Designing a minibinder for a DUF285 domain

The target is a DUF285 domain-containing protein from Flavobacteriaceae, and the sequence used may be just one domain of it.

Target sequence: MDWTFLRTPFNQPIGNWDVSKVVSIEGLFSSSQFNQDIGSWDVSNVTVMYGVFYESPFNQDISAWDVGNVTYMYGMFYETPFNQDISSWDVSNVTRMAEMFKGSSFNQDLSTWNVNNVINCNSFSENTPQWVLPKPNFTNCDPN

Starting minibinder, 84 residues: MDLFEQMKKTFLSDGFKKYEKTRGKIRMAAFVKRDEEEDEDIIYVVKLDEDGNYHLGSFIYDENDDDDDYPFGFADDFLDFWNN

Modelled complex:
């Protein structure tokens, strides 16, 4: 048995943290082993979510998050198994979504997302051959 | 319990060490754990800014790495604050 098994990667239950005054969680769980329920977090004041779960095993229900103030979502679910239904998110203030689901296991209907303010969306869903449900209707950038 | 204490409770129980620095109204804590296999530090940060708002982030730090191209700009902001 590998001696590194004796060390626990960060993956603690932190759903009870009071994040109500947090304005940025940029890369918070990037390249981590994090996969705990944080659906009860009050993220309504957050504006920056760049790469929050970038290259992590994260796949917990965060559909109740109020992301209405978020402007940056670049790489948020890059290379994750994430596949929770976030179609209810108000993403109308987001301007950056490049690589948001690149390499993920995502397959949800996001056709109702208002992405009219997104000006950066390259590779939004690159390398997601299982994603067959409708994607956002980008009008101000090329998601490829 | 404020967010600094909540993070301290969580990270110290997971083998991280806490470091703290304050400049005027700006308060910052870093929770650092050594990854001996990769010869790197795993760093989680909480910053309380002048307006009373929190910023959370994390990054991997290798002091011997000449590459200062972190994937997210948060690391550069942290290192600027910490080293001055």
């Amino acid at each position: 048995m590998d001696w590194t098994f004796l060390r626990t990667p960060f993956n603690q239950p932190i759903g009870n943290w009071d994040v109500s005054k947090v304005v940025s969680i940029e890369g918070l769980f990037s390249s981590s082993q994090f996969n705990q329920d944080i659906g009860s977090w009050d993220v309504s004041n957050v504006t920056v979510m760049y790469g929050v779960f970038y290259e992590s095993p994260f796949n917990q229900d965060i559909s109740a998050w109020d992301v209405g103030n978020v402007t940056y979502m670049y790489g948020m679910f890059y290379e994750t198994p994430f596949n929770q239904d976030i179609s209810s998110w108000d993403v109308s203030n987001v301007t950056r979504m490049a690589e948001m689901f690149k390499g993920s296991s995502f397959n949800q209907d996001l056709s109702t997302w208002n992405v009219n303010n997104v000006i950066n969306c390259n590779s939004f869903s690159e390398n997601t051959p299982q994603w067959v449900l409708p994607k956002p209707n980008f009008t101000n950038c090329d998601p490829n | 319990m404020d967010l600094f204490e909540q993070m301290k409770k969580t990270f110290l129980s997971d083998g991280f060490k806490k470091y703290e620095k304050t400049r005027g109204k700006i308060r910052m804590a870093a929770f650092v754990k050594r990854d001996e296999e990769e010869d790197e530090d795993i760093i989680y940060v909480v910053k309380l800014d002048e307006d009373g708002n929190y910023h959370l982030g994390s990054f991997i730090y290798d002091e011997n790495d000449d590459d200062d191209d972190y994937p997210f700009g948060f690391a550069d902001d942290f290192l600027d604050f910490w080293n001055n």

The site is a stretch of target loops that includes the aromatic F10, W17, Y50 and Y54, the charged R7, K21 and E26, and the aliphatic V22, I25 and L28. Each mutant is made from the baseline, the best design so far, and compared with it. All structures and outcomes here come from a model's prediction of the interface, not from laboratory measurement.

1. What does Q6R+Y54W+L56E do to the starting design? Prediction: The mutant is a far poorer predicted binder and is dropped. In the baseline, binder Q6 hydrogen-bonds to the backbone of target N16 and D18, binder Y54 pairs backbones with target K21 and V23, and binder L56 nestles against target V22, I25 and L28. The mutant has no reliable pose, but putting a charge in that greasy patch is a plausible cause.

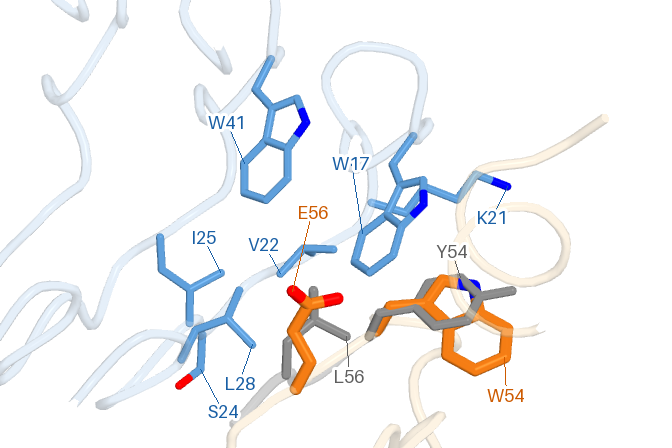
L56E and Y54W laid onto the earlier design's pose, with old side chains gray, new ones orange and target residues, including K21, V22, I25 and L28, blue. Here and below, any dashes link polar atoms that lie close in one sampled model; some don't hold up in repeat predictions, and the text doesn't count them.

2. How does F11H+G57R+F72M fare? Prediction: This is a much poorer predicted binder, so the baseline stays. Binder position 11, in helix 1, keeps target F10 but loses W17. The loop residue F72 lies across target E26, G27, Y50, G51 and Y54, whereas methionine only grazes E26. Binder R57 gains a salt bridge to target E26, apparently too little to offset the lost aromatic packing.

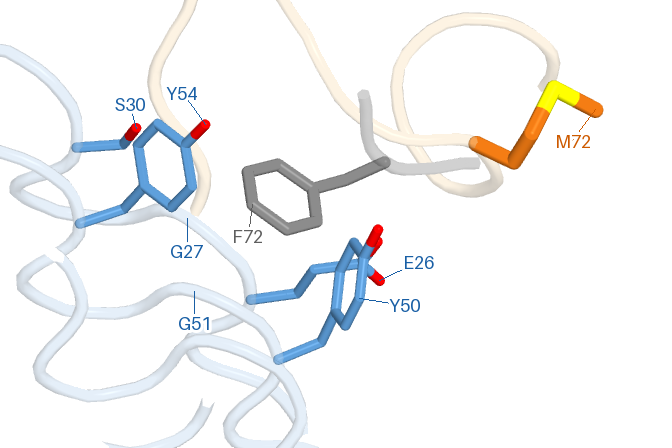
F72M with target E26, G27, Y50, G51 and Y54.

3. What follows from D14P+E36D+E37D? Prediction: The result is a poorer predicted binder and is set aside. Binder position 14 loses its light touch on target F10 and Q12, loop position 37 leaves target W3, and position 36 has no lasting contact either way. The lost contacts are small, so proline may also be disturbing helix 1.

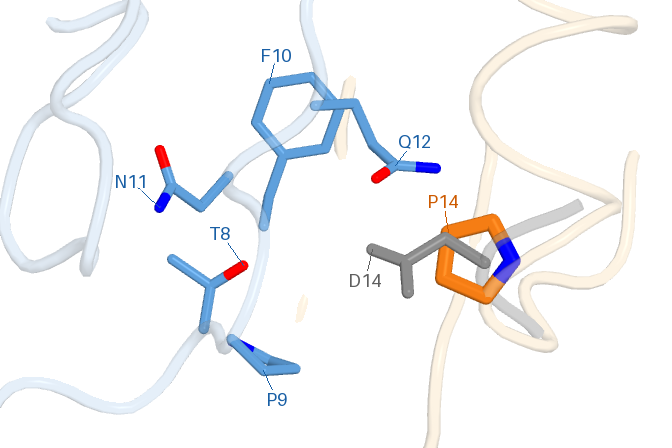
D14P with target P9, F10, N11 and Q12.

4. What about E37Q+D68Q+F74H? Prediction: The mutant is a better predicted binder and becomes the baseline. In helix 2, binder F74 simply rests on target E26. Histidine keeps that contact and adds hydrogen bonds to target S24 and the E26 backbone, so a polar ring seems to suit this spot. Neither new loop glutamine holds on to the target, but both remove negative charge near an acidic partner and may share the credit.

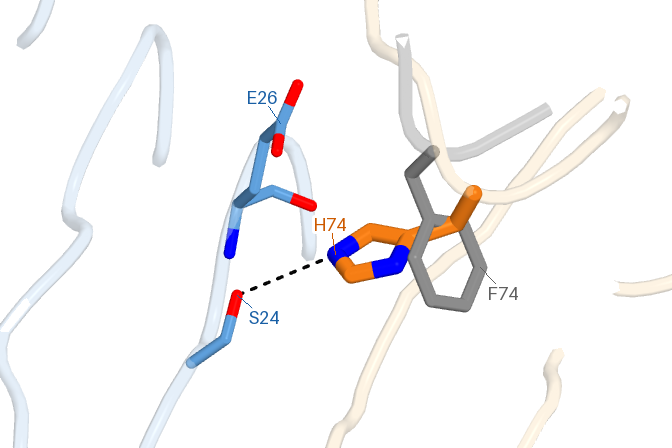
F74H with target S24 and E26.

5. Where does E38Y+P71E+G73P lead? Prediction: It is about as good a predicted binder as the baseline, which is retained. Binder loop positions 38 and 71, previously free of the target, now reach target L6 and Y54, respectively. At binder position 73, proline, which has no backbone NH, trades glycine's hydrogen bond to target E26 for packing. Gains and losses may cancel.

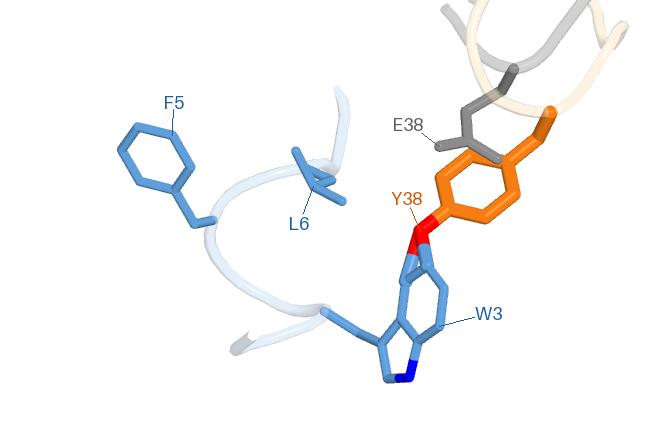
E38Y with target W3, F5 and L6.

6. What is the effect of Y44L+F72Y? Prediction: A poorer predicted binder results, and it is not kept. In strand 3, binder L44 still meets target F10 but cannot make tyrosine's hydrogen bond to T8. Binder Y72 gains a hydrogen bond to target S30 while losing target Y54 and Y74. Even these modest changes may spoil the fit.

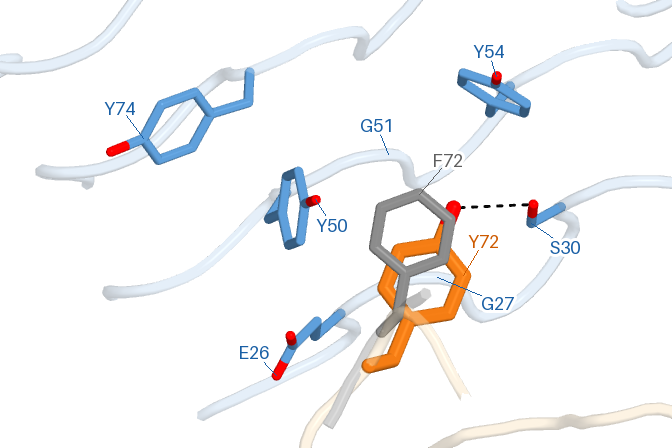
F72Y with target E26, S30, Y50, Y54 and Y74.

7. How does D14E+L56A compare? Prediction: It is a far poorer predicted binder and is discarded. In strand 4, binder A56 preserves the backbone pairing with target S24 and still touches L28, but no longer reaches V22 or I25. Since binder E14 adds a hydrogen bond to target Q12, the underfilled hydrophobic patch is the likelier cause.

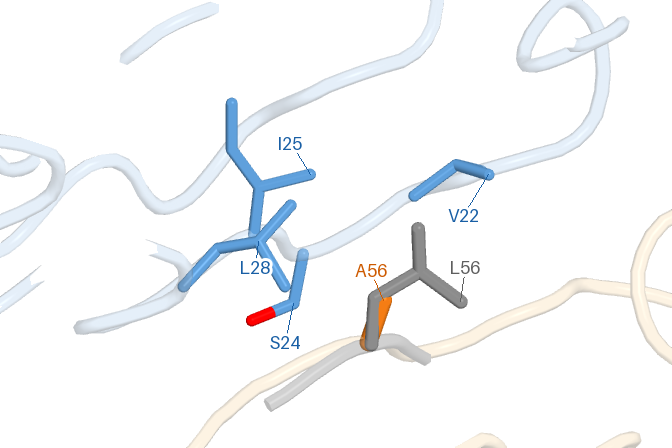
L56A with target V22, S24, I25 and L28.

8. What happens with K9E+F16Y? Prediction: This mutant is a better predicted binder, and both edits join the baseline. Binder position 9, in helix 1, has no persistent target contact before or after, and the new loop tyrosine only brushes target F10. Binder D14 gains a hydrogen bond to target Q12. Helix 1 may be better seated, but the contacts do not settle the cause.

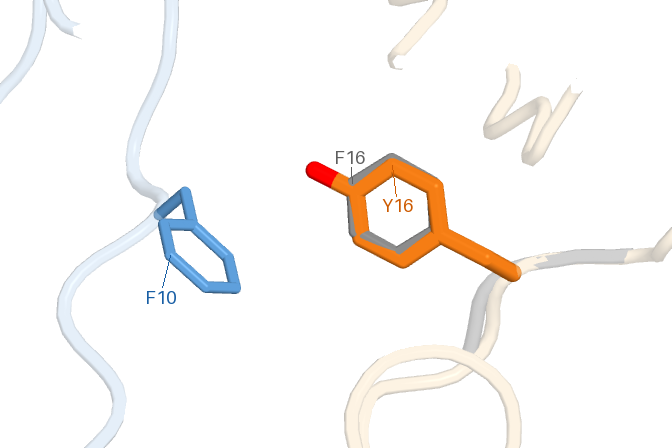
F16Y with target F10.

9. What comes of L3I+F72G? Prediction: The pair gives a poorer predicted binder and is left behind. In helix 1, binder I3 lies against target W17 as leucine does. Glycine at binder position 72 gives up the ring's broad contact with the target surface around G27, Y50 and Y54, the more likely source of the decline. Binder H74 also loses its hydrogen bond to the target E26 backbone.

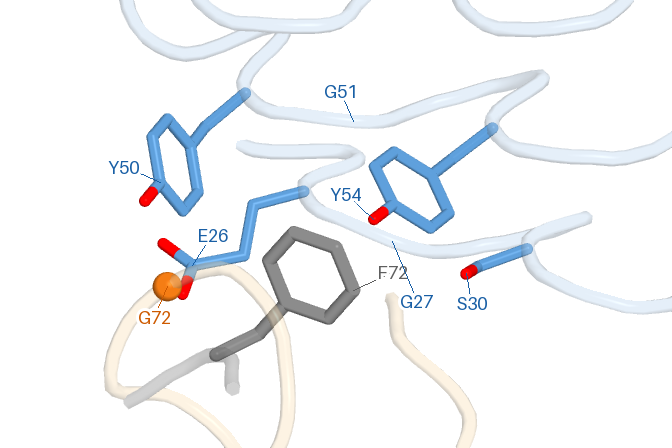
F72G with target E26, G27, S30, Y50 and Y54.

10. How does E40D+G73P turn out? Prediction: The mutant is a poorer predicted binder, leaving the baseline in place. Binder E40, in strand 3, forms a salt bridge with target R7 that the shorter aspartate does not. Binder P73 again replaces a backbone hydrogen bond to target E26 with packing. As G73P also appears in the level result of mutant 5, the lost salt bridge may matter more.

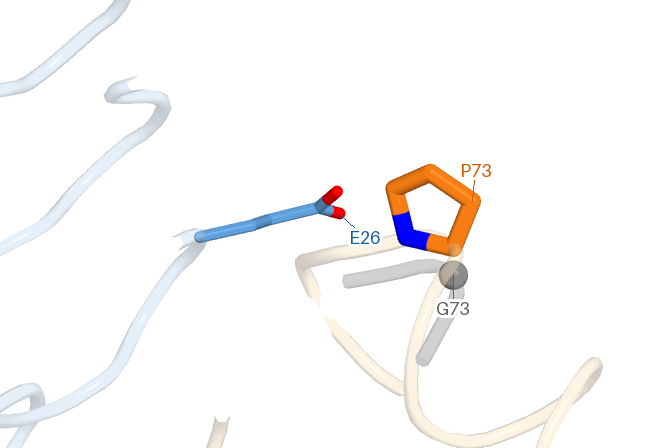
G73P with target E26.

11. What does D14G+I42D+H74Y bring? Prediction: It is a poorer predicted binder and goes no further. Binder G14 loses the hydrogen bond to target Q12, and binder Y74 merely skims target E26, where histidine both packs and bonds. In strand 3, binder D42 still touches target T8, but neighboring Y44 loses its hydrogen bond there. Any of these losses could contribute.

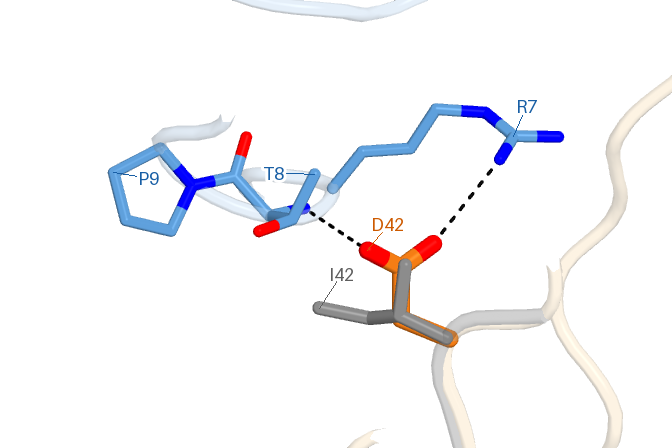
I42D with target R7, T8 and P9.

12. What is the outcome for M7I+Y54L? Prediction: This is a far poorer predicted binder and is rejected. The pose shifts, and binder position 54, in strand 4, loses both its backbone pairing with target K21 and V23 and its packing on K21 and V22. Binder I7 still meets target W17, but binder F11 no longer does. Either edit could trigger the movement.

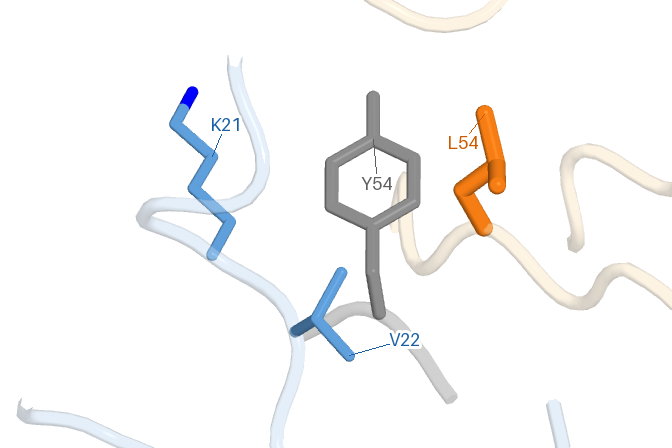
Y54L with target K21 and V22.

13. How does the design respond to Y44V+F72Q? Prediction: It becomes a much poorer predicted binder, and neither edit is kept. Binder V44 retains target F10 without the hydrogen bond to T8. Binder Q72 only grazes target E26, suggesting that a flexible polar side chain cannot stand in for a flat ring over target G27 and G51.

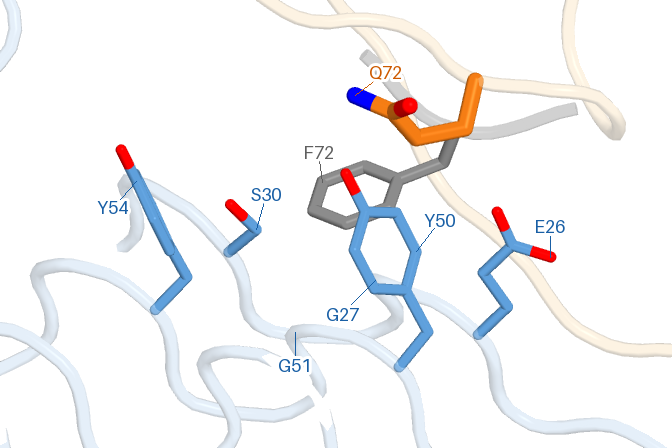
F72Q with target E26, G27, Y50, G51 and Y54.

14. What about L3G+Y44H? Prediction: The baseline stays, as this is a far poorer predicted binder. Binder G3 has no side chain to cover target W17 and may also loosen helix 1. Binder H44 touches target F10 but, although polar, does not reproduce the bond to T8. Binder S58 and F72 also lose hold of target G27, so the disturbance appears to spread.

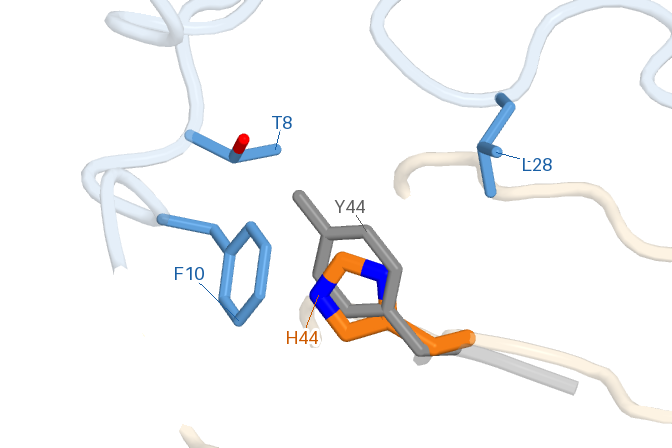
Y44H with target T8, F10 and L28.

15. What does Y54E+G73P do? Prediction: It yields a poorer predicted binder and is not adopted. Binder E54 keeps tyrosine's backbone pairing and its packing on target K21 and V22, while binder P73 once more gives up the hydrogen bond to target E26. The contacts explain little, though glutamate may cover the hydrophobic V22 less well than a ring.

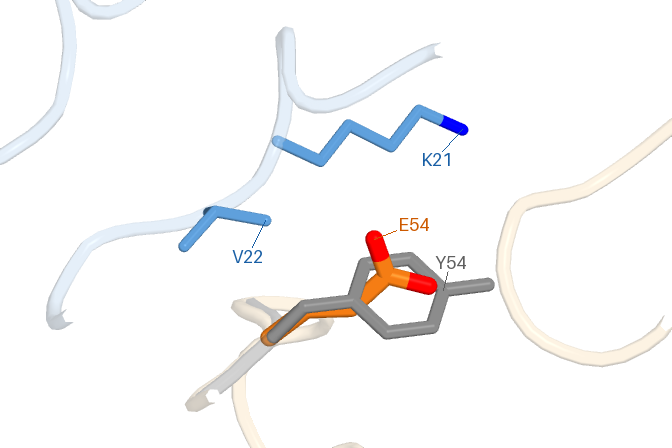
Y54E with target K21 and V22.

16. Where does M7V+H55I leave the design? Prediction: The mutant is a far poorer predicted binder and is dropped. In the baseline, binder M7 lies on target W17, and binder H55, in strand 4, rests on target V23 and S24. No dependable pose emerges for the mutant. Valine is shorter than methionine and less suited to a helix, but its share of the loss is unknown.

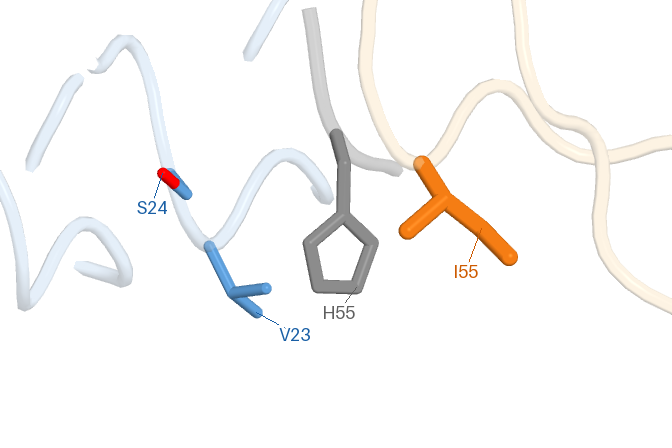
H55I with target V23 and S24.

17. What results from L3Q+G57N+F72L? Prediction: A much poorer predicted binder emerges, and the baseline is unchanged. Binder Q3 makes only glancing contact around target W17, and binder L72 just brushes target G27 and S30. In strand 4, N57 stays as marginal to the interface as glycine. Weaker packing at two separate patches probably accounts for the drop, and hydrophobicity alone seems insufficient at position 72.

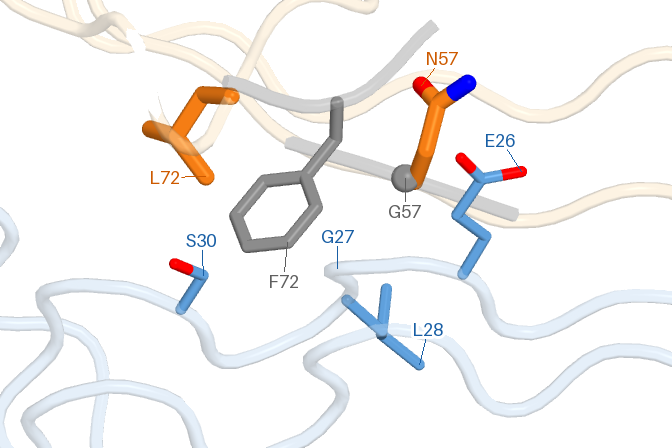
F72L and G57N with target E26, G27, L28 and S30, the old binder laid onto the new pose.

18. How does D14H+Y44T+H55M perform? Prediction: It is a far poorer predicted binder and is not carried forward. Binder H14 preserves the contacts with target Q12. Binder T44, however, loses both target T8 and F10, and binder M55 keeps target S24 but not V23. The losses on these two strands are the likelier explanation.

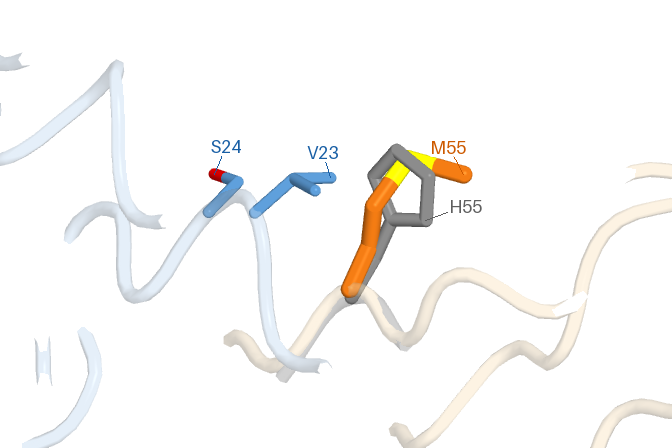
H55M with target V23 and S24.

The best design overall is mutant 8, which carries K9E+F16Y+E37Q+D68Q+F74H. It is a far better predicted binder than the start, with a confidently modelled interface.

Final sequence: MDLFEQMKETFLSDGYKKYEKTRGKIRMAAFVKRDEQEDEDIIYVVKLDEDGNYHLGSFIYDENDDDQDYPFGHADDFLDFWNN

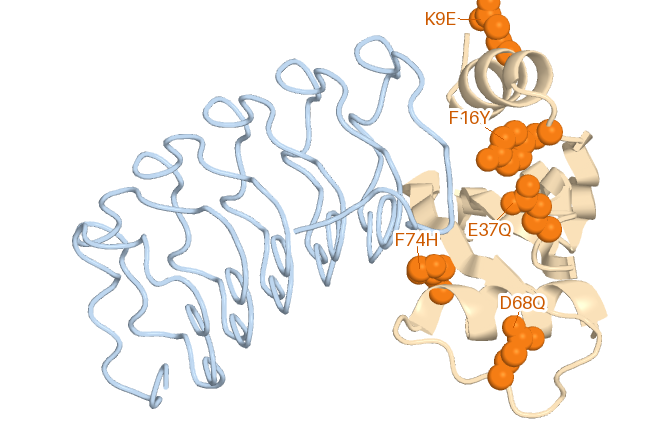
The whole final complex, with the target pale blue, the binder pale orange and side chains that differ from the start as orange spheres.

What does this target want from a binder? Since edits always come in groups, the preferences at single positions are inferences. The predictions favor a helix that covers target W17 and F10 with the hydrophobic binder residues L3, M7 and F11, flanked by hydrogen bonds from Q6, T10 and D14. They favor a strand that pairs backbones with target K21, V23 and S24, with a ring at binder position 54, histidine at 55 and a full-sized leucine at 56 against target V22, I25 and L28.

Around these, the models prefer binder F72 spread across target G27, Y50, G51 and Y54, and a small polar ring, H74, at target E26. Binder Y44 offers a ring for target F10 and a hydroxyl for T8, while binder E40 has the length to reach target R7.

The predictions argue against shrinking or charging binder position 56, replacing F72 or Y44, and putting glycine or a polar side chain at position 3. In these models, a new salt bridge or hydrogen bond does not rescue a mutant that gives up the main hydrophobic and aromatic contacts.